The target is a DUF2187 domain-containing protein from Vagococcus, or possibly one domain of it.

Target sequence: MLMMSNIEIGQVVEFKSDMLSCPAMGIVEKLYDNSCIVSVKEFHPEDDNKIHELISRIVVRYRDIQVQSSEVAVVA

Starting binder: SPELDAILEALPFTREGIERFIREVIRLFPGMSERQRRELRRRVMRFYEDISQRGPESAAVAQLYRLQLRSIVRRVLEEN

Modelled complex:
């Protein structure tokens, strides 16, 4: 059974990536067997140049998705 | 680097093309250490696996792939 096996296009996800220094958040745009393309929406300022370089798009493995729902965004 | 960009523009997204890409990047940057060369191969092959070892479906996706690979190369060259 794959962790996060019901990832969908349009879903908001929090994720880590080897391309970034810090976790980020974005919207899933395309699905592959073991990864997806994420349109990055929120990211740490340290990653600003990298995000612009990548045109705000990153290939993210499903295993590196940490949160895949709005349930996590309750804390303020 | 216009030379790296030319290599990326010509890249077929096949295993053979990816292997050649790695060799051409090493040739373009002969100052890379053995550690950097191994890291380059590791990251590039991992990227190819992440996209399911298939070519892009559109020009937009192809450009995304090229930007990702370009970023991988730059990161390897900038890290010790």
């Amino acid at each position: 059974m794959l962790m996060m096996s019901n990832i969908e296009i349009g879903q908001v996800v929090e994720f880590k990536s080897d391309m970034l220094s810090c976790p980020a958040m974005g919207i899933v745009e395309k699905l592959y067997d073991n990864s997806c393309i994420v349109s990055v929406k929120e990211f740490h300022p340290e990653d600003d140049n990298k995000i612009h370089e990548l045109i705000s798009r990153i290939v993210v493995r499903y295993r590196d998705i940490q949160v895949q729902s709005s349930e996590v965004a309750v804390v303020a | 680097s216009p030379e790296l960009d030319a290599i990326l523009e010509a890249l077929p997204f096949t295993r053979e093309g990816i292997e050649r890409f790695i060799r051409e990047v090493i040739r373009l940057f002969p100052g890379m250490s053995e550690r950097q060369r191994r890291e380059l191969r590791r990251r590039v092959m991992r990227f190819y696996e992440d996209i399911s070892q298939r070519g892009p479906e559109s020009a937009a996706v192809a450009q995304l792939y090229r930007l990702q690979l370009r970023s991988i190369v730059r990161r390897v060259l900038e890290e010790n």

All structures and effects on binding described here come from computation, not measurement.

Step 1 is L67A, and computed binding goes up. On the binder's fourth helix, leucine lies against target I55, whereas alanine meets target L54, as binder Q68 now does too. The smaller side chain may let the helix settle closer to this hydrophobic patch. The edit enters the running best.

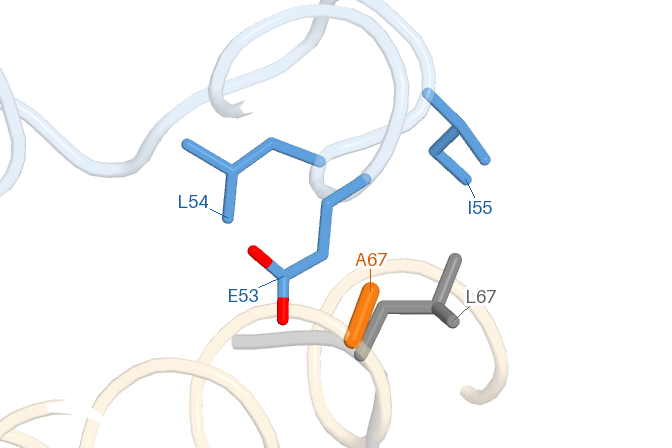
L67A beside target E53, L54 and I55, with the old side chain gray, the new one orange and target residues blue. Each close-up shows one of several predicted models, with close polar atoms joined by dashes; the text counts only contacts that most of the models share.

Step 2, F47E, is predicted to be very harmful. The phenylalanine, on the binder's third helix, covers V59 in a target strand, and with glutamate the complex cannot be modelled reliably. A charge probably makes a poor substitute for a ring against this nonpolar surface. F47 stays.

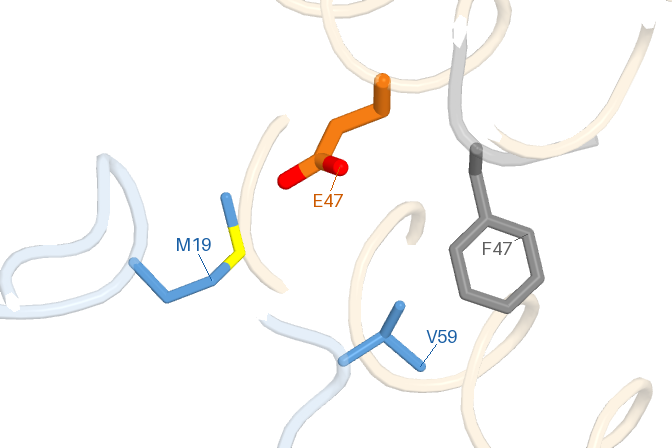
F47E with target M19 and V59.

In step 3, D50N, predicted affinity is much lower. Aspartate and asparagine both make a backbone hydrogen bond with target S35 and rest against target R61, so the contacts alone do not explain the drop. Losing a negative charge beside the arginine may contribute. The edit is discarded.

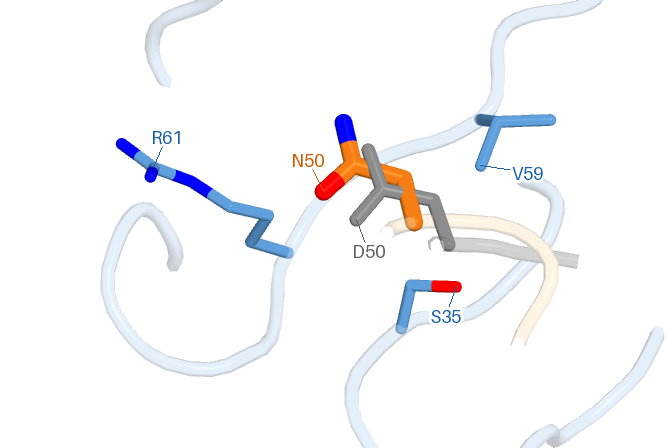
D50N near target S35, V59 and R61.

Step 4 tries D50E, which is predicted to destabilize the complex severely. Glutamate keeps the charge but adds a methylene, and the arrangement against target S35 and R61 gives way to an uncertain placement. Taken with D50N, this suggests that the site needs both the charge and the short reach of aspartate, which is retained.

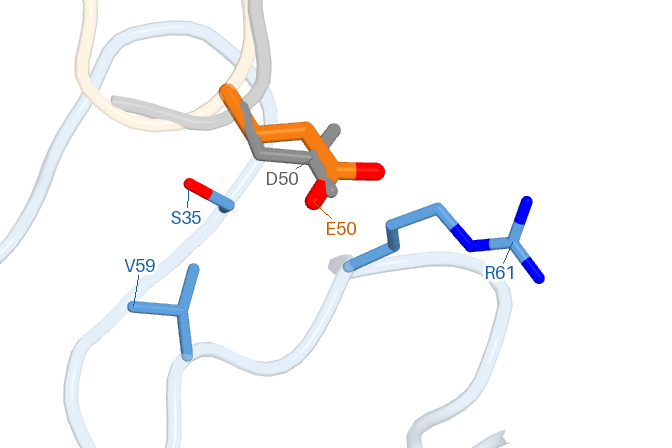
D50E near target S35, V59 and R61.

With Q68N in step 5, the modelled interface improves. Glutamine contacts target L54 and V59 and hydrogen-bonds to the V59 backbone. Asparagine stays against L54 but bonds to the backbone of target R57. Binder Y65, A67 and S71 gain packing with target Y32, I55 and L54, respectively, although S71 gives up its hydrogen bond to target K50. The shorter amide seems to allow a snugger fit along the strand. The running best is now L67A+Q68N.

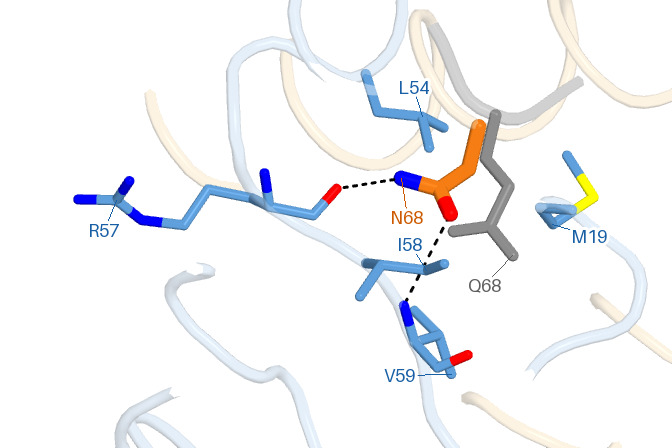
Q68N among target M19, L54, R57, I58 and V59.

Step 6 makes R46K, and computed binding goes down sharply. Either side chain on the binder's third helix lies against the like-charged target R61, and the variant even restores the bond between binder S71 and target K50. These contacts leave the loss unexplained. In the starting design R46 forms a salt bridge with target D18, which lysine might be less able to reach. R46 is kept.

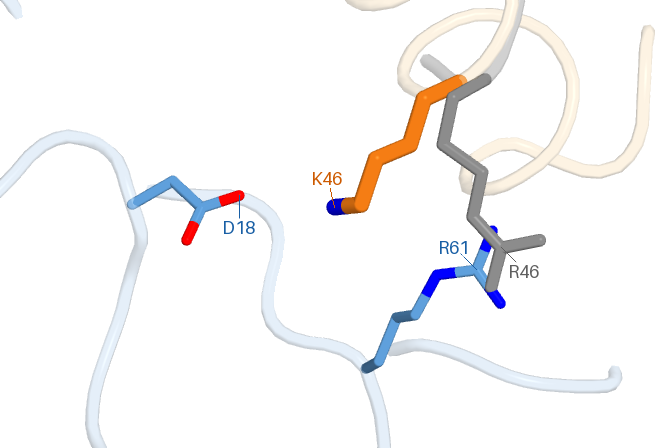
R46K with target D18 and R61.

Step 7, R74M, is predicted to be strongly harmful. The binder's arginine runs alongside E53 in the target's helix and forms a salt bridge with it. Methionine offers a long side chain without the charge, and the variant has no dependable binding position. The ion pair probably anchors this end of the fourth helix, and the arginine remains.

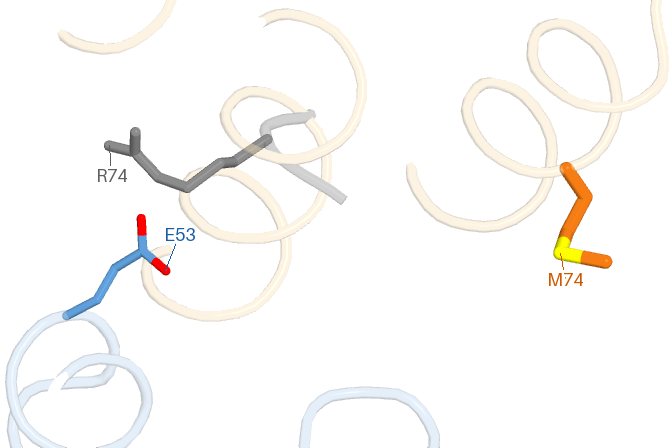
R74M laid onto the earlier design's pose, beside target E53.

For I51L in step 8, predicted affinity is far lower. Isoleucine, on the binder's third helix, sits against target Y32, while the leucine variant cannot be placed on the target with confidence. The two are equally large and similarly hydrophobic, so the position of the branch likely matters. The running best is unchanged.

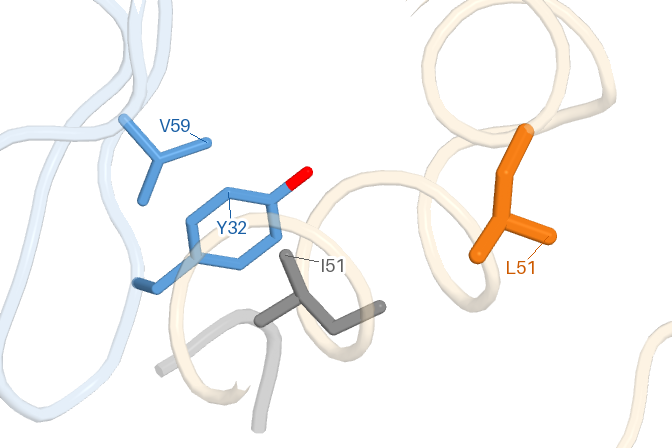
I51L laid onto the earlier design's pose, with target Y32 and V59.

Step 9 is L64I, which is predicted to stabilize the complex greatly. Both side chains reach from the binder's fourth helix to target I37 and R57, so no new partner accounts for the gain. Branching nearer the backbone may fit this patch of strands more closely. The running best becomes L67A+Q68N+L64I.

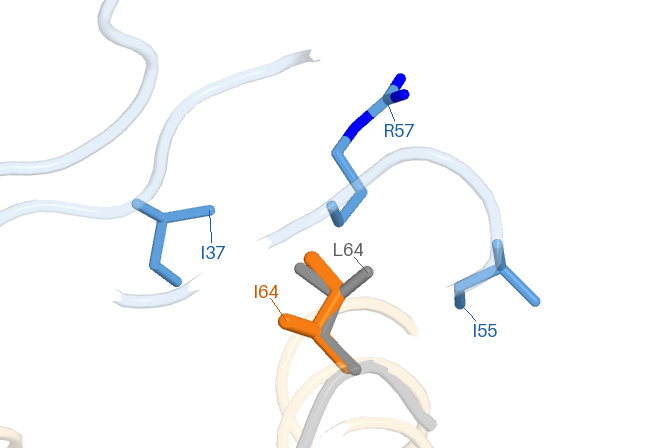
L64I next to target I37, I55 and R57.

In step 10, N68D, the modelled interface deteriorates badly. In the running best, asparagine touches target L54 and hydrogen-bonds to the backbone of target R57 and V59. Aspartate keeps the V59 bond but loses the R57 and L54 contacts and meets target M19. Binder R75 also loses its salt bridge with target E53. A carboxylate cannot donate hydrogen bonds as an amide does, and is probably costly to bury here. N68 stays.

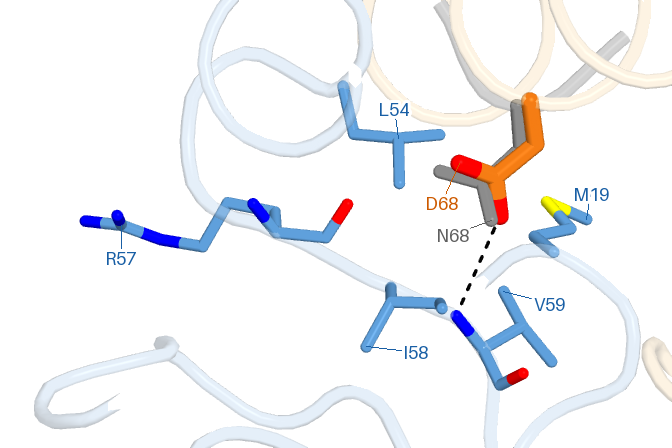
N68D among target M19, L54, R57, I58 and V59.

Step 11, Q63T, is predicted to be harmless, with no clear benefit. Glutamine and threonine each only graze I55 in a target loop, which suggests that this binder position lies at the margin of the interface. The edit is not carried forward.

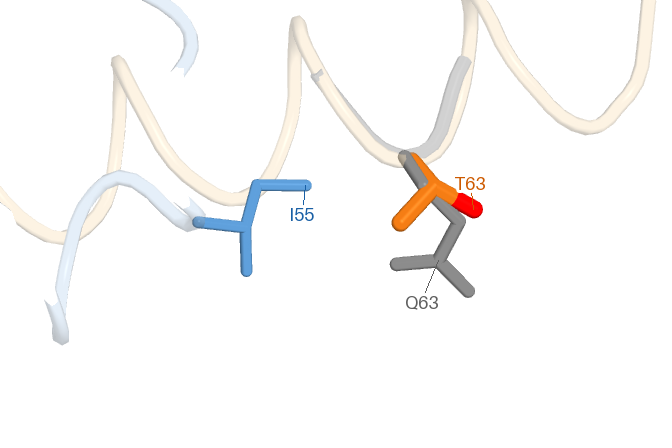
Q63T beside target I55.

With I72L in step 12, computed binding is about the same. Either isomer on the binder's fourth helix rests against target M19. A flexible methionine in a loop can plausibly adjust to both shapes. The running best keeps I72.

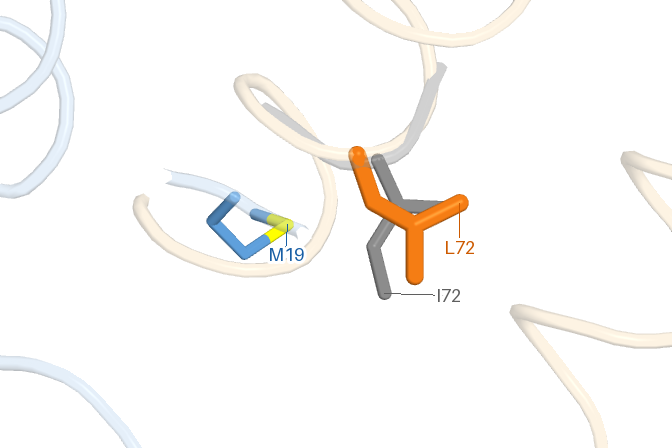
I72L beside target M19.

Step 13 brings Y65K, and predicted affinity is much lower. The binder's tyrosine both leans on target Y32 and hydrogen-bonds to it, whereas lysine hardly reaches it. Binder S52 also loses its bond to the backbone of target D33. New contacts from binder I51, Q53 and V61 to target V59, Y32 and K30, respectively, do not compensate. A flexible, charged chain seems unable to replace the ring and its hydroxyl, and the edit is dropped.

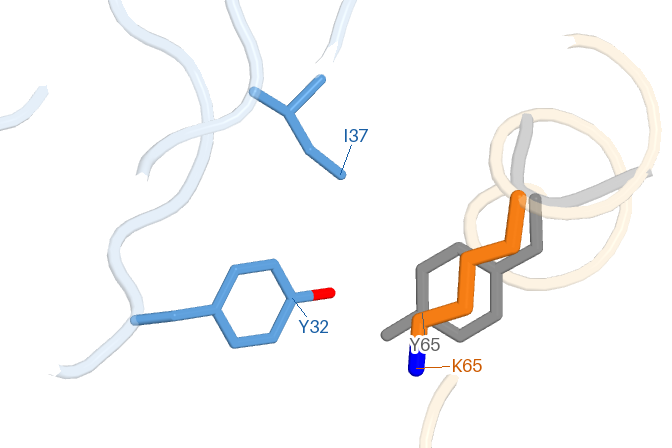
Y65K with target Y32 and I37.

Step 14, N68I, is predicted to destabilize the complex substantially. Isoleucine has no polar group to continue the hydrogen bonds to the backbone of target R57 and V59, and it only brushes those residues and L54. Binder I64 also parts from target I37, and binder I72 from target M19. Across the variants at position 68, a short neutral amide appears to suit the strand best, so asparagine remains.

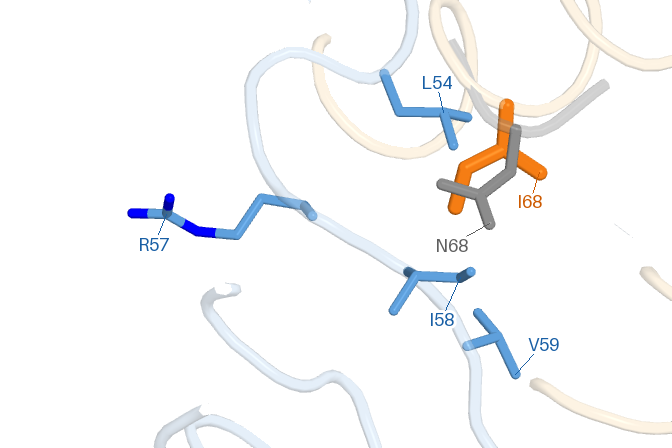
N68I among target L54, R57, I58 and V59.

In step 15, Y65L, computed binding goes down. Leucine makes only faint contact with target Y32, I37 and V59, and the hydrogen bond to Y32 disappears. Binder V61 gains contact with target K30, and binder N68 with target I58 and V59, but these apparently do not make up for the tyrosine. Y65 is retained.

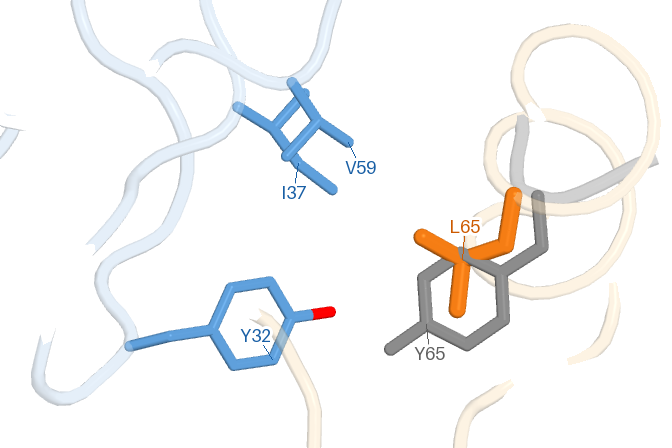
Y65L with target Y32, I37 and V59.

Step 16 tries Y65M, and the modelled interface deteriorates. Methionine merely skims target Y32, without the tyrosine's hydrogen bond. Further along the helix, binder R75 leaves target K50 and E53 and bonds to the backbone of target D18. Lysine, leucine and methionine all lose the close pairing with Y32, which points to a need for the ring, the hydroxyl or both. The edit is set aside.

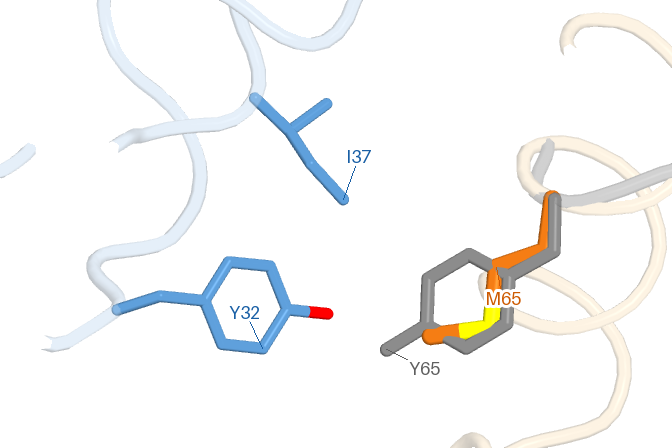
Y65M with target Y32 and I37.

Step 17 is R75Y, predicted to be very harmful. The binder's arginine lies against target K50 despite their like charges and forms a salt bridge with target E53. Tyrosine loses that bridge and has only glancing contact with target D18 and K50. The binder shifts, separating its S52 from the backbone of target D33 and its N68 from target L54. The long, charged side chain likely helps hold the binder in position, and it stays.

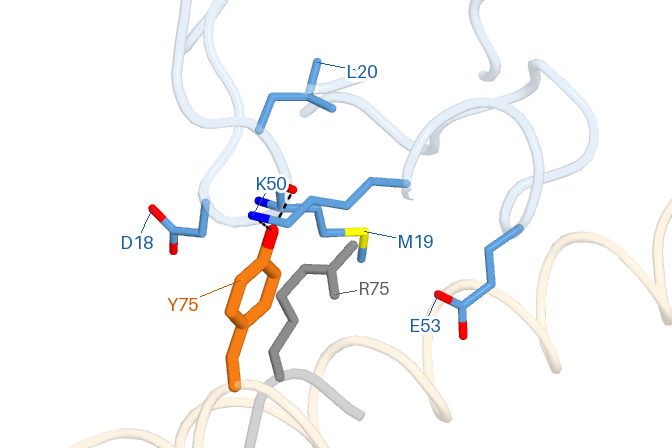
R75Y near target D18, M19, L20, K50 and E53.

For V61L in step 18, predicted affinity is essentially unchanged. The binder's valine sits at the fringe of target K30, Y32 and I37, and the longer leucine makes firmer contact with K30. Touching a flexible lysine at the edge of the site seems to add little. The running best keeps V61.

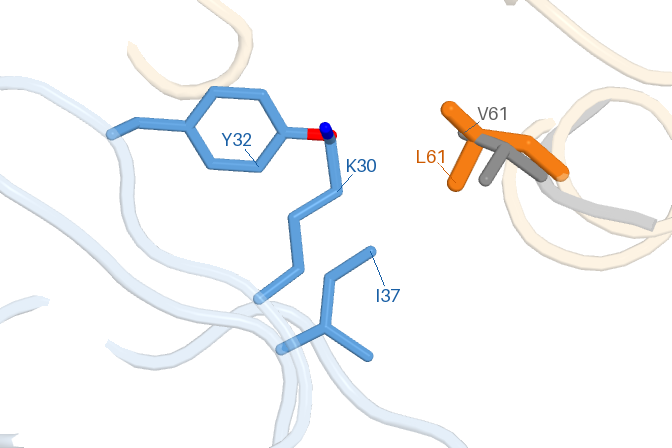
V61L near target K30, Y32 and I37.

Step 19, I51M, is predicted to destabilize the complex. Methionine keeps the contact with target Y32 and extends to target I37 and V59. However, binder Y65 loses its packing and hydrogen bond with Y32, and binder R75 trades contact with target K50 for a bond to the backbone of target D18. As with I51L, a hydrophobic replacement falls short, perhaps because isoleucine's shape lets it share Y32 with Y65. The edit is not kept.

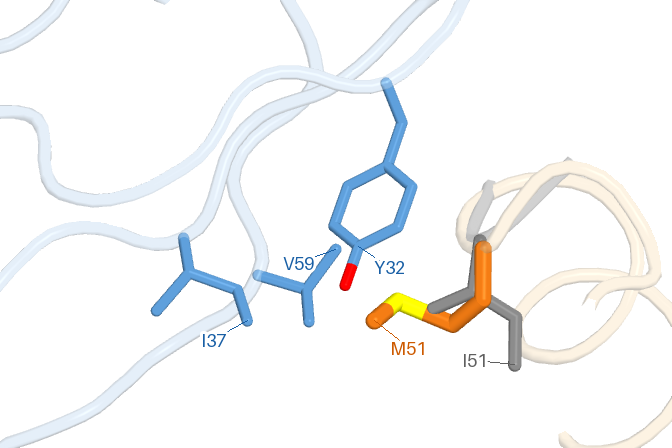
I51M with target Y32, I37 and V59.

The best design overall carries L64I+Q68N+L67A. Its interface is modelled with confidence, and its predicted affinity is far higher than that of the starting binder.

Final binder: SPELDAILEALPFTREGIERFIREVIRLFPGMSERQRRELRRRVMRFYEDISQRGPESAAVAQIYRANLRSIVRRVLEEN

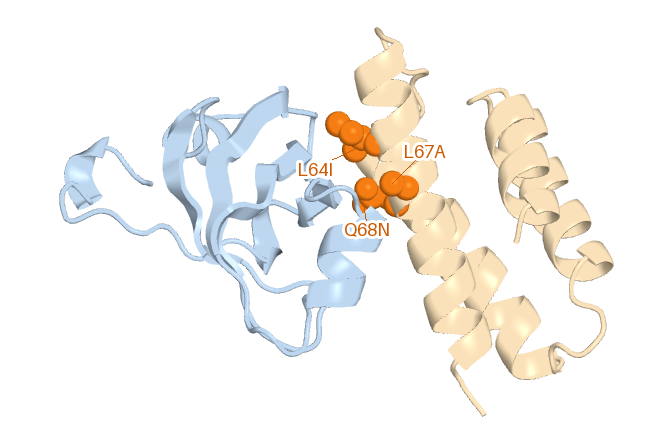
The whole final complex, with the target pale blue, the binder pale orange and the side chains that differ from the start as orange spheres.

Against this target, the predictions favor a closely fitted hydrophobic center supplied by the binder's third and fourth helices. That means F47 over target V59, isoleucine at 51 against target Y32, isoleucine at 64 against target I37 and R57, and a small alanine at 67 next to target L54 and I55. Within this surface they favor polar groups with particular partners: a tyrosine at 65 that both contacts and hydrogen-bonds to target Y32, and an asparagine at 68 that bonds to the backbone of target R57 and V59.

Around the center, the predictions favor aspartate at 50 by target S35 and R61, arginine at 46 near target D18, and arginines at 74 and 75 paired with target E53. Binder positions 61, 63 and 72 tolerate the modest changes tried, without a predicted gain.

The changes to avoid, on these predictions, are introducing a charge at 47, 65 or 68, removing one at 50, 74 or 75, and replacing Y65 or N68 with a nonpolar side chain. Similar residues should not be assumed interchangeable either, since D50E, R46K and I51L all lower computed binding sharply, while L64I raises it greatly.